Engineer: The target is a thioesterase domain-containing protein from a Sporosarcina species, possibly just one domain of it: MGDVCVKTVVSDKVKNINNTLHGGAIVSLMDVAISSTLRSIHPEPVTTVSLTTNFINPAEFGKTVYASASIVDSKSRIRYVNSRVLDEDGKVIADGMGVFSLLKTNNKT

The starting binder is a nanobody: QVQLQESGGGLVQPGGSLRLSCAASGSTSRVFLWGWYRQPPGKQREWVATISPLGDPNYADSVKGRFAISRDNAKNTVYLQMNDLKPEDTAVYYCNAMTVTSNSWGQGTQVTVSS

Here is the predicted structure of the unmutated complex.
Amino acid sequence: MGDVCVKTVVSDKVKNINNTLHGGAIVSLMDVAISSTLRSIHPEPVTTVSLTTNFINPAEFGKTVYASASIVDSKSRIRYVNSRVLDEDGKVIADGMGVFSLLKTNNKT
Amino acid sequence: QVQLQESGGGLVQPGGSLRLSCAASGSTSRVFLWGWYRQPPGKQREWVATISPLGDPNYADSVKGRFAISRDNAKNTVYLQMNDLKPEDTAVYYCNAMTVTSNSWGQGTQVTVSS
């Protein structure tokens, strides 16, 4: 279990009308948190097979949001991972479940 | 299923200090966000402080400058240092531990500030 957490500030989004970009940013933050957690434990590169996200509360302008992940199970090169995004006050912004794959590495003896 | 063990409450004079501790055990999930909440007599539970996995604290205005939250990730423990205590700080204090999958509460510890 890696102690990896990533953060970003919901600031300045000089926004546009595109709420989809904000949802995409949350998913990207979750993906980074999961990938970083797996890389902290495994030497192999990782790739995303799937990541399902539930958007629960809006991320408020001016607040910092944090993403973290926890490995649920492992089978062969597959890792099953939960992730969550919270704001600085503990409000749940999003939950996610992901399937990630460890890629084969060149074995150099 | 994170289990929380609180300690450090008690009776203290105005202007005094107390340090609360809360340790998590049980589940293998590490605590993502620690929080302290309090319930004054006859009132609803209110937020006091949170601390992120990166050590970034956040405080309610009523305690800012007097209370300090900290965490020890190796011990899976959160602390609340309470200085310059006032009668209005009298409450049952609860620790809260959020993991990626769960949200757990302690049983509470009584803090009484009385002259």
């Amino acid at each position: 279990m890696g102690d990896v957490c990533v953060k970003t500030v919901v600031s300045d989004k000089v926004k546009n009308i595109n709420n989809t970009l904000h949802g995409g940013a949350i998913v990207s933050l979750m993906d980074v948190a999961i990938s970083s957690t797996l890389r902290s434990i495994h030497p192999e590169p990782v790739t995303t097979v799937s990541l399902t996200t539930n958007f629960i509360n809006p991320a408020e302008f001016g607040k910092t949001v944090y993403a973290s992940a926890s490995i649920v199970d492992s089978k062969s090169r597959i890792r099953y991972v939960n992730s969550r995004v919270l704001d600085e006050d503990g409000k749940v912004i999003a939950d996610g479940m992901g399937v990630f794959s460890l890629l084969k590495t060149n074995n150099k003896t | 299923q994170v289990q929380l063990q609180e300690s450090g409450g008690g009776l203290v004079q105005p202007g005094g200090s107390l340090r609360l501790s809360c340790a998590a055990s049980g589940s293998t999930s590490r605590v993502f966000l620690w929080g302290w909440y309090r319930q004054p007599p006859g009132k609803q539970r209110e937020w006091v402080a949170t601390i992120s996995p990166l050590g970034d604290p956040n405080y309610a205005d009523s305690v800012k400058g007097r209370f300090a939250i900290s965490r020890d990730n190796a011990k899976n423990t959160v602390y609340l240092q309470m200085n310059d205590l006032k009668p209005e700080d009298t409450a049952v204090y609860y620790c809260n531990a959020m993991t990626v999958t769960s949200n757990s509460w302690g049983q509470g510890t009584q803090v009484t500030v009385s002259s």

How does it sit?

Analyst: It lies across the target's strands and adjoining loops. Numbering runs sequentially along each chain, without an antibody scheme. In the binder's CDR1, Phe32 rests on target Tyr66, Ala67, Ser68, Arg84 and Leu86, while Arg30 forms a salt bridge with target Asp3. CDR2 meets target Cys5, Lys7, Tyr66 and Glu88, and CDR3 runs alongside target Arg84. Every structure and outcome here is a computed prediction, not a laboratory measurement.

Engineer: What happens with tryptophan in place of the binder's Phe32?

Analyst: The modelled interaction gets weaker. Phenylalanine covers the patch between target Tyr66 and Leu86, but with tryptophan there is no reliable binding pose. The larger double ring probably does not fit there, and the starting design remains the parent.

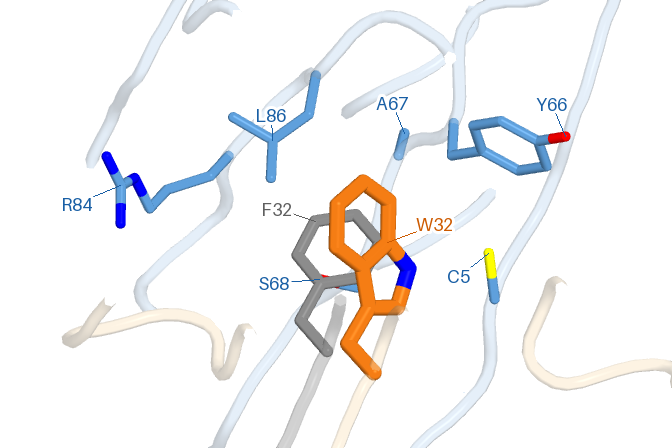
Tryptophan (orange) in place of binder Phe32 (gray), with target residues in blue, including Tyr66, Arg84 and Leu86. These views use one predicted model apiece and draw its polar contacts as dashes; the text follows the consensus of the predictions, so the two can differ.

Engineer: And phenylalanine in place of Leu54, in CDR2?

Analyst: That makes the modelled interaction stronger. Leucine touches target Cys5, Lys7 and Tyr66; phenylalanine keeps these and also reaches Val6. Elsewhere, binder Phe32 picks up target Cys5, and binder Ser102 gains a backbone hydrogen bond to target Arg84. A broad, flat ring seems to cover this surface better. This design becomes the parent.

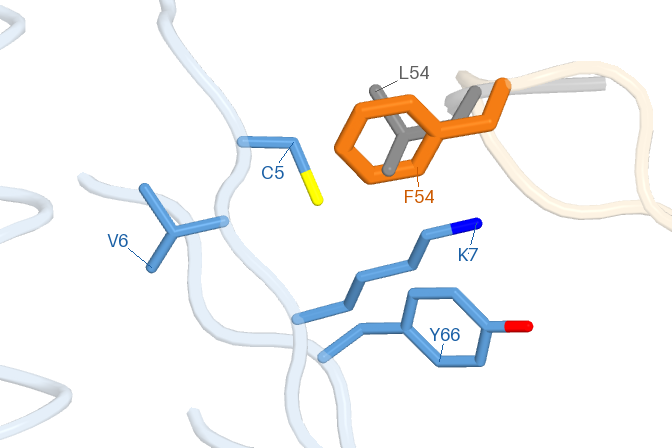
Phenylalanine in place of binder Leu54, with target Cys5, Val6, Lys7 and Tyr66.

Engineer: On that parent, what about tyrosine in place of Phe32?

Analyst: The modelled interaction becomes much weaker. Phenylalanine's contacts, now including target Cys5, give way to an uncertain pose. Tyrosine adds only a hydroxyl, so I infer that the site has no room or no partner for a polar tip.

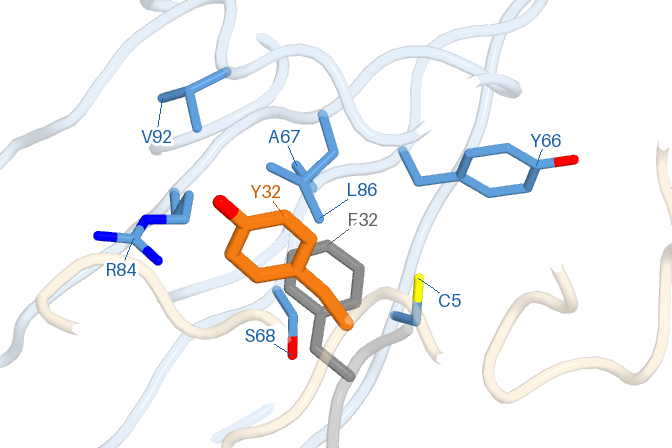
Tyrosine in place of binder Phe32, laid onto the parent's pose, with target residues including Tyr66, Arg84, Leu86 and Val92.

Engineer: How does proline in place of Phe32 fare?

Analyst: It leaves the modelled interaction far weaker, with no dependable pose. Proline cannot span the target surface from Cys5 to Leu86 as phenylalanine does, and it constrains the backbone. Either could matter.

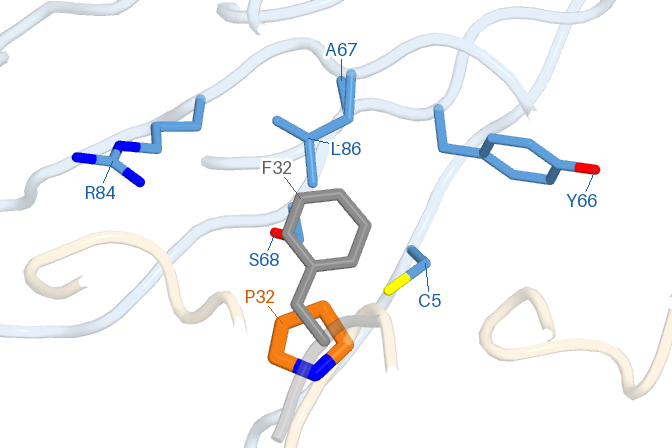
Proline in place of binder Phe32, with target Cys5, Tyr66, Ala67, Ser68, Arg84 and Leu86.

Engineer: What does threonine in place of Ser52 do in CDR2?

Analyst: The modelled interaction weakens sharply. Serine sits against target Tyr66, whereas the threonine design finds no convincing pose. The hydroxyl is still there, so the extra methyl may crowd the tyrosine or the binder's own loop.

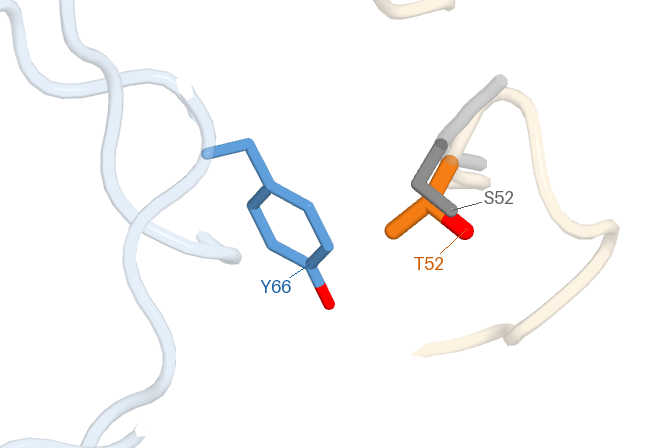
Threonine in place of binder Ser52, with target Tyr66.

Engineer: Next door, what about phenylalanine in place of Pro53?

Analyst: The result is a weaker modelled interaction. Proline touches target Cys5, and phenylalanine touches both Cys5 and Asp3. The added contact does not explain the loss, though a bulky nonpolar ring may be a poor neighbour for a carboxylate.

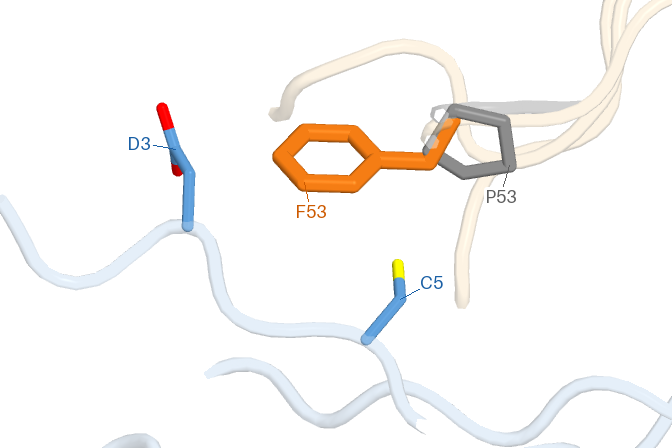
Phenylalanine in place of binder Pro53, with target Asp3 and Cys5.

Engineer: Suppose there is aspartate in place of Phe54.

Analyst: The modelled interaction gets weaker. The ring lies over target Cys5, Val6, Lys7 and Tyr66, and with aspartate the pose is in doubt. An acid could in principle pair with Lys7, but leucine and phenylalanine both doing better suggests that this position needs nonpolar cover. The parent keeps Phe54.

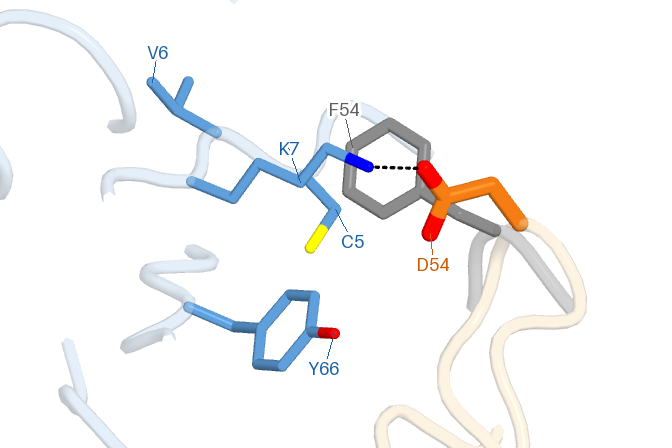
Aspartate in place of binder Phe54, with target Cys5, Val6, Lys7 and Tyr66.

Engineer: In CDR3, how does tyrosine in place of Val100 turn out?

Analyst: The modelled interaction is much weaker. Valine nestles among target Ser68, Ala69, Ser70, Asn82 and Ser83, with its backbone hydrogen-bonded to Arg84. Tyrosine yields no trustworthy pose, probably because this spot cannot take a long aromatic side chain.

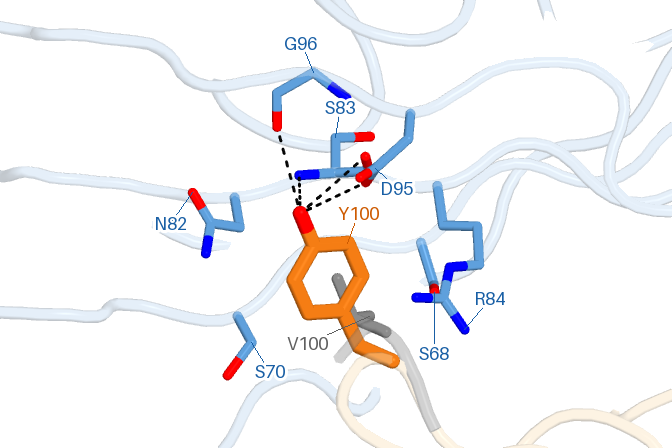
Tyrosine in place of binder Val100, with target residues including Ser68, Ser70, Asn82, Ser83 and Arg84.

Engineer: And tryptophan in place of Thr99?

Analyst: This replacement weakens the modelled interaction and leaves the pose unresolved. Threonine's contact is a backbone hydrogen bond to target Arg84, which tryptophan could also make in principle. Its bulk may instead disturb the loop shape that presents that backbone.

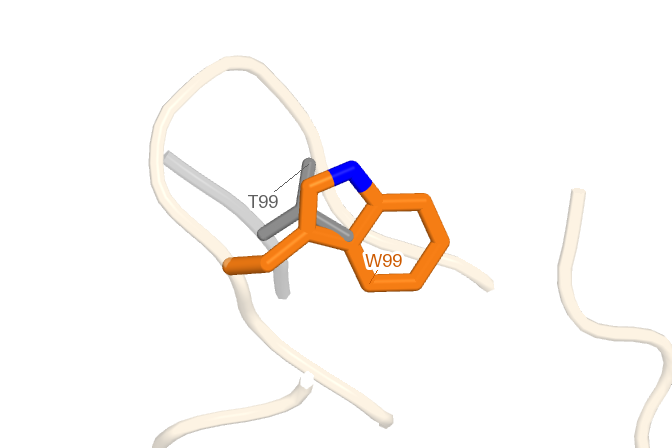
Tryptophan in place of binder Thr99, with no target residue near enough to be drawn.

Engineer: Back in CDR2, what about histidine in place of Asn58?

Analyst: The modelled interaction gets much stronger. Asparagine lies against target Glu88 and hydrogen-bonds to Asp89. Histidine gives up that bond, stays against Glu88, and hydrogen-bonds to both Glu88 and Tyr66. Its ring nitrogens can donate and accept, and seem well spaced to link these separate stretches of the target. This is the new parent, carrying Phe54 and His58.

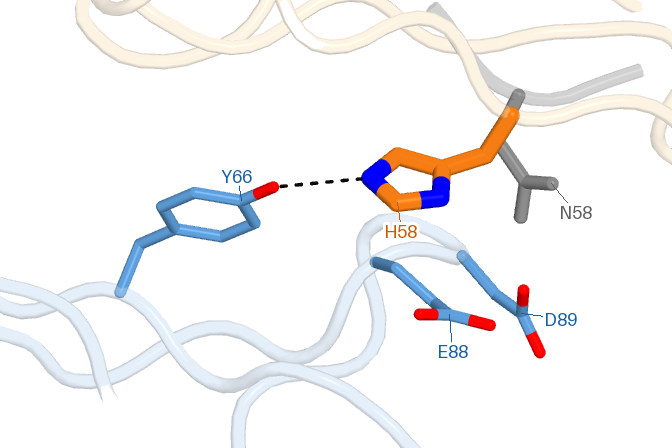
Histidine in place of binder Asn58, with target Tyr66, Glu88 and Asp89.

Engineer: What follows from asparagine in place of Thr50?

Analyst: A far weaker modelled interaction. Threonine hydrogen-bonds to the backbone of target Glu88 and rests against Asp89, while asparagine gives no credible pose. Both are polar, but the amide reaches farther and probably misses the geometry that the short hydroxyl satisfies.

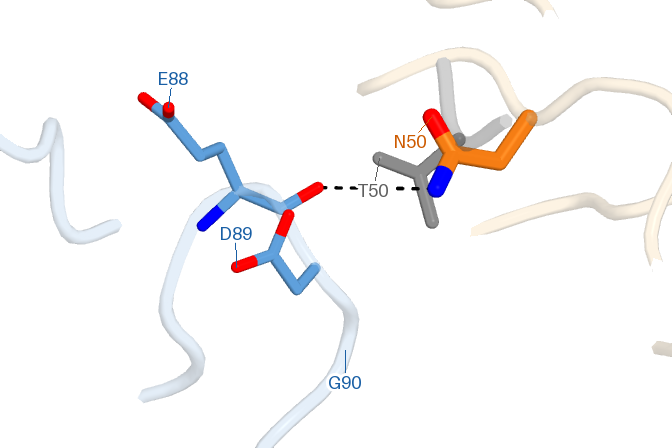
Asparagine in place of binder Thr50, with target Glu88, Asp89 and Gly90.

Engineer: How about isoleucine in place of Leu33, in CDR1?

Analyst: The modelled interaction weakens greatly. Leucine touches target Leu86; isoleucine keeps that and adds Tyr66, so the contacts do not account for the result. Branching closer to the backbone might unsettle the binder's local packing.

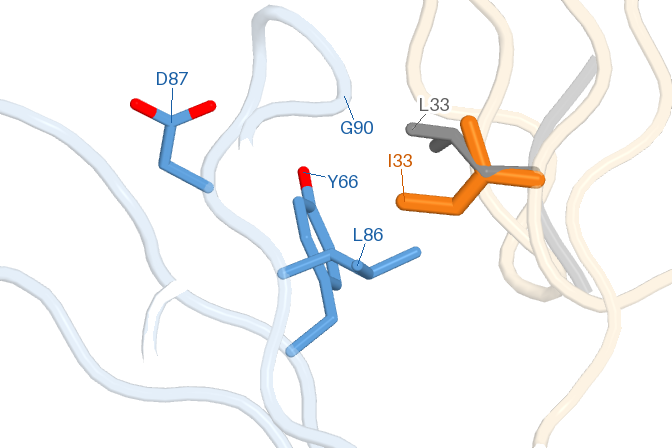
Isoleucine in place of binder Leu33, with target Tyr66, Leu86, Asp87 and Gly90.

Engineer: With Phe54 and His58 present, what does tryptophan in place of Phe32 do?

Analyst: Against this parent, the modelled interaction is much weaker. Phenylalanine still spans the patch around target Tyr66 and Leu86, and tryptophan again has no settled pose. The CDR2 replacements apparently make no room for it.

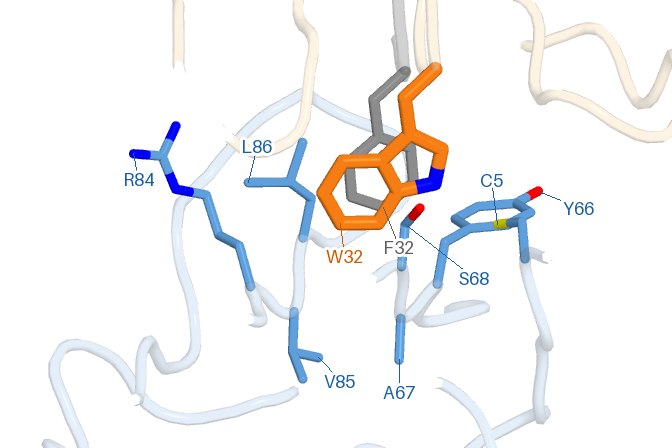
Tryptophan in place of binder Phe32, with target residues including Cys5, Tyr66, Arg84, Val85 and Leu86.

Engineer: What about alanine in place of Ser52?

Analyst: That makes the modelled interaction far weaker. Alanine touches target Tyr66 just as serine does, and binder Asp56 now leans on that tyrosine too, so the contacts leave the loss unexplained. Serine's hydroxyl may help shape CDR2, in a space too tight for threonine.

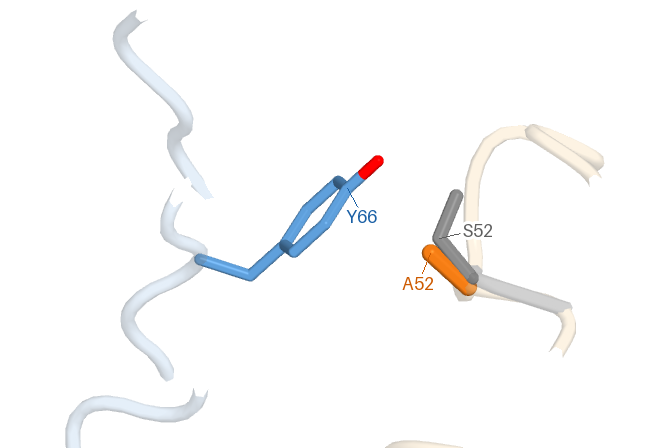
Alanine in place of binder Ser52, with target Tyr66.

Engineer: And aspartate in place of Asn103, in CDR3?

Analyst: The modelled interaction gets stronger. Asparagine has no consistent target contact, whereas aspartate forms a salt bridge with target Arg84. Binder Arg30 also gains a hydrogen bond to target Ser70, and binder Leu33 reaches target Tyr66. Meanwhile binder Val100 loses its backbone bond to Arg84, and binder Thr101 leaves target Asn82. The new charge pair plausibly outweighs those losses. Asp103 joins Phe54 and His58 in the parent.

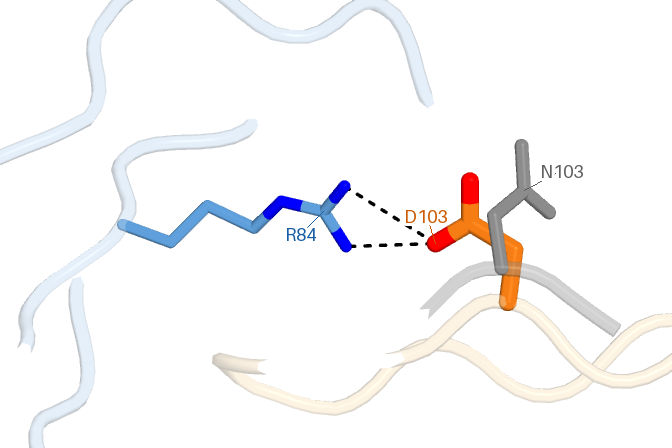
Aspartate in place of binder Asn103, with target Arg84.

Engineer: How does histidine in place of Met98 compare?

Analyst: It gives a much weaker modelled interaction. Methionine lies against target Leu86 and Gly90, and histidine keeps only Leu86. The binder's Val100 and Thr101 recover their earlier contacts, while Arg30 and Leu33 lose their recent gains. A flexible nonpolar chain probably follows this surface better than a rigid polar ring.

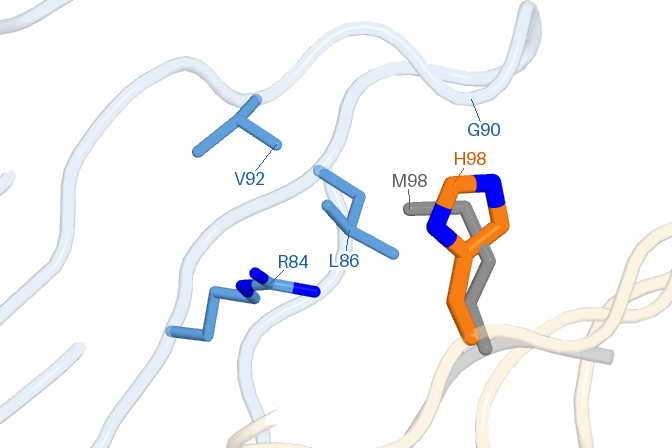
Histidine in place of binder Met98, with target Arg84, Leu86, Gly90 and Val92.

Engineer: What happens with asparagine in place of Pro53?

Analyst: The modelled interaction is essentially unchanged. Asparagine touches target Cys5 as proline does. Proline's ring therefore looks dispensable, and phenylalanine's difficulty here may be its bulk or nonpolar surface. The parent retains Pro53.

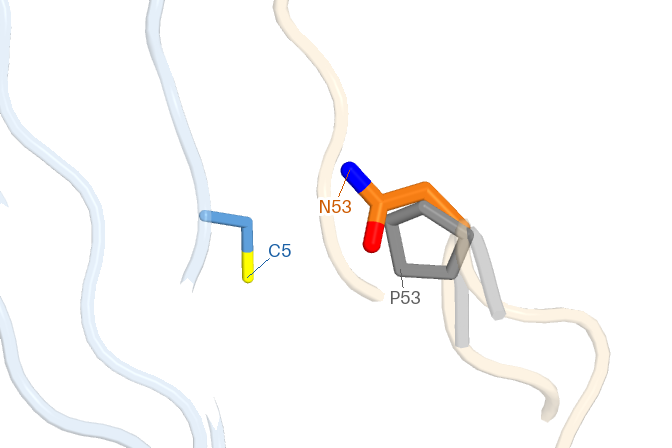
Asparagine in place of binder Pro53, with target Cys5.

Engineer: And leucine in place of Ser52?

Analyst: The modelled interaction gets far weaker. Leucine keeps serine's contact with target Tyr66 and adds Glu88, and binder Thr101 regains target Asn82. However, binder Arg30 no longer nestles against target Asp3, and binder Leu33 and Phe54 lose target Tyr66 and Val6 respectively. Leucine seems to nudge its neighbours out of position. Together with threonine and alanine, it suggests that both serine's small size and its hydroxyl matter.

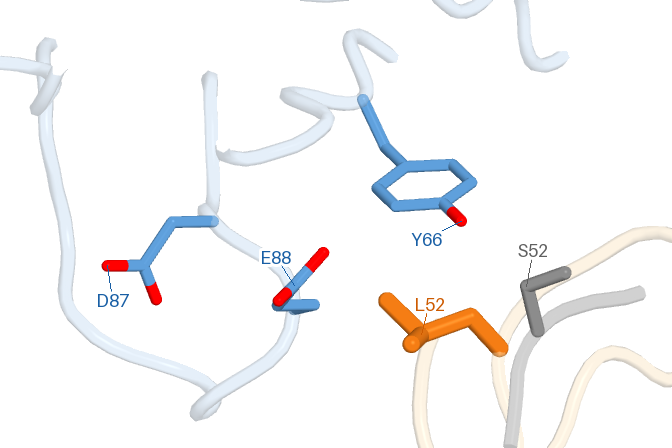
Leucine in place of binder Ser52, with target Tyr66, Asp87 and Glu88.

Engineer: Which design comes out best overall?

Analyst: The one with phenylalanine in place of Leu54, histidine in place of Asn58 and aspartate in place of Asn103. Its modelled interaction is much stronger than the starting design's, and its interface is predicted with confidence. Its sequence is: QVQLQESGGGLVQPGGSLRLSCAASGSTSRVFLWGWYRQPPGKQREWVATISPFGDPHYADSVKGRFAISRDNAKNTVYLQMNDLKPEDTAVYYCNAMTVTSDSWGQGTQVTVSS

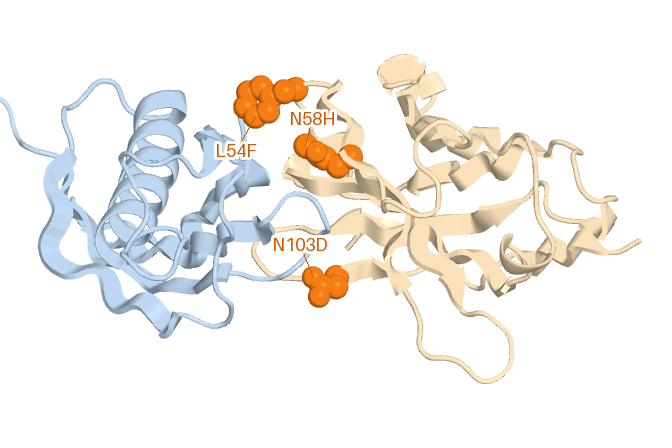
The whole final complex, with the target pale blue, the binder pale orange, and binder Phe54, His58 and Asp103 as orange spheres.

Engineer: So what does this target want from a binder?

Analyst: The predictions favor closely fitted nonpolar cover with polar partners around it. On the binder, that means Phe32 over target Tyr66 and Leu86, Leu33 and Met98 against Leu86, a compact Val100 near Ser68 and Asn82, and an aromatic ring at position 54 across Cys5 to Lys7.

Around these, they favor binder His58 linking target Tyr66 and Glu88, an acid at position 103 facing target Arg84, and small hydroxyl side chains in Thr50 and Ser52. Binder Thr99 holds Arg84 through its backbone. The salt bridges from binder Arg30 and Asp56 to target Asp3 and Lys7 also remain, as do framework contacts from Tyr37 and Trp47 to target Asp89, though no replacement tests them.

The predictions argue against large aromatics at binder positions 53, 99 and 100, an acid at 54, a polar ring at 98, and even modest changes at 32, 33, 50 and 52. An extra contact alone is a poor guide: they favor side chains that complement the target while preserving the fit of the loops around them.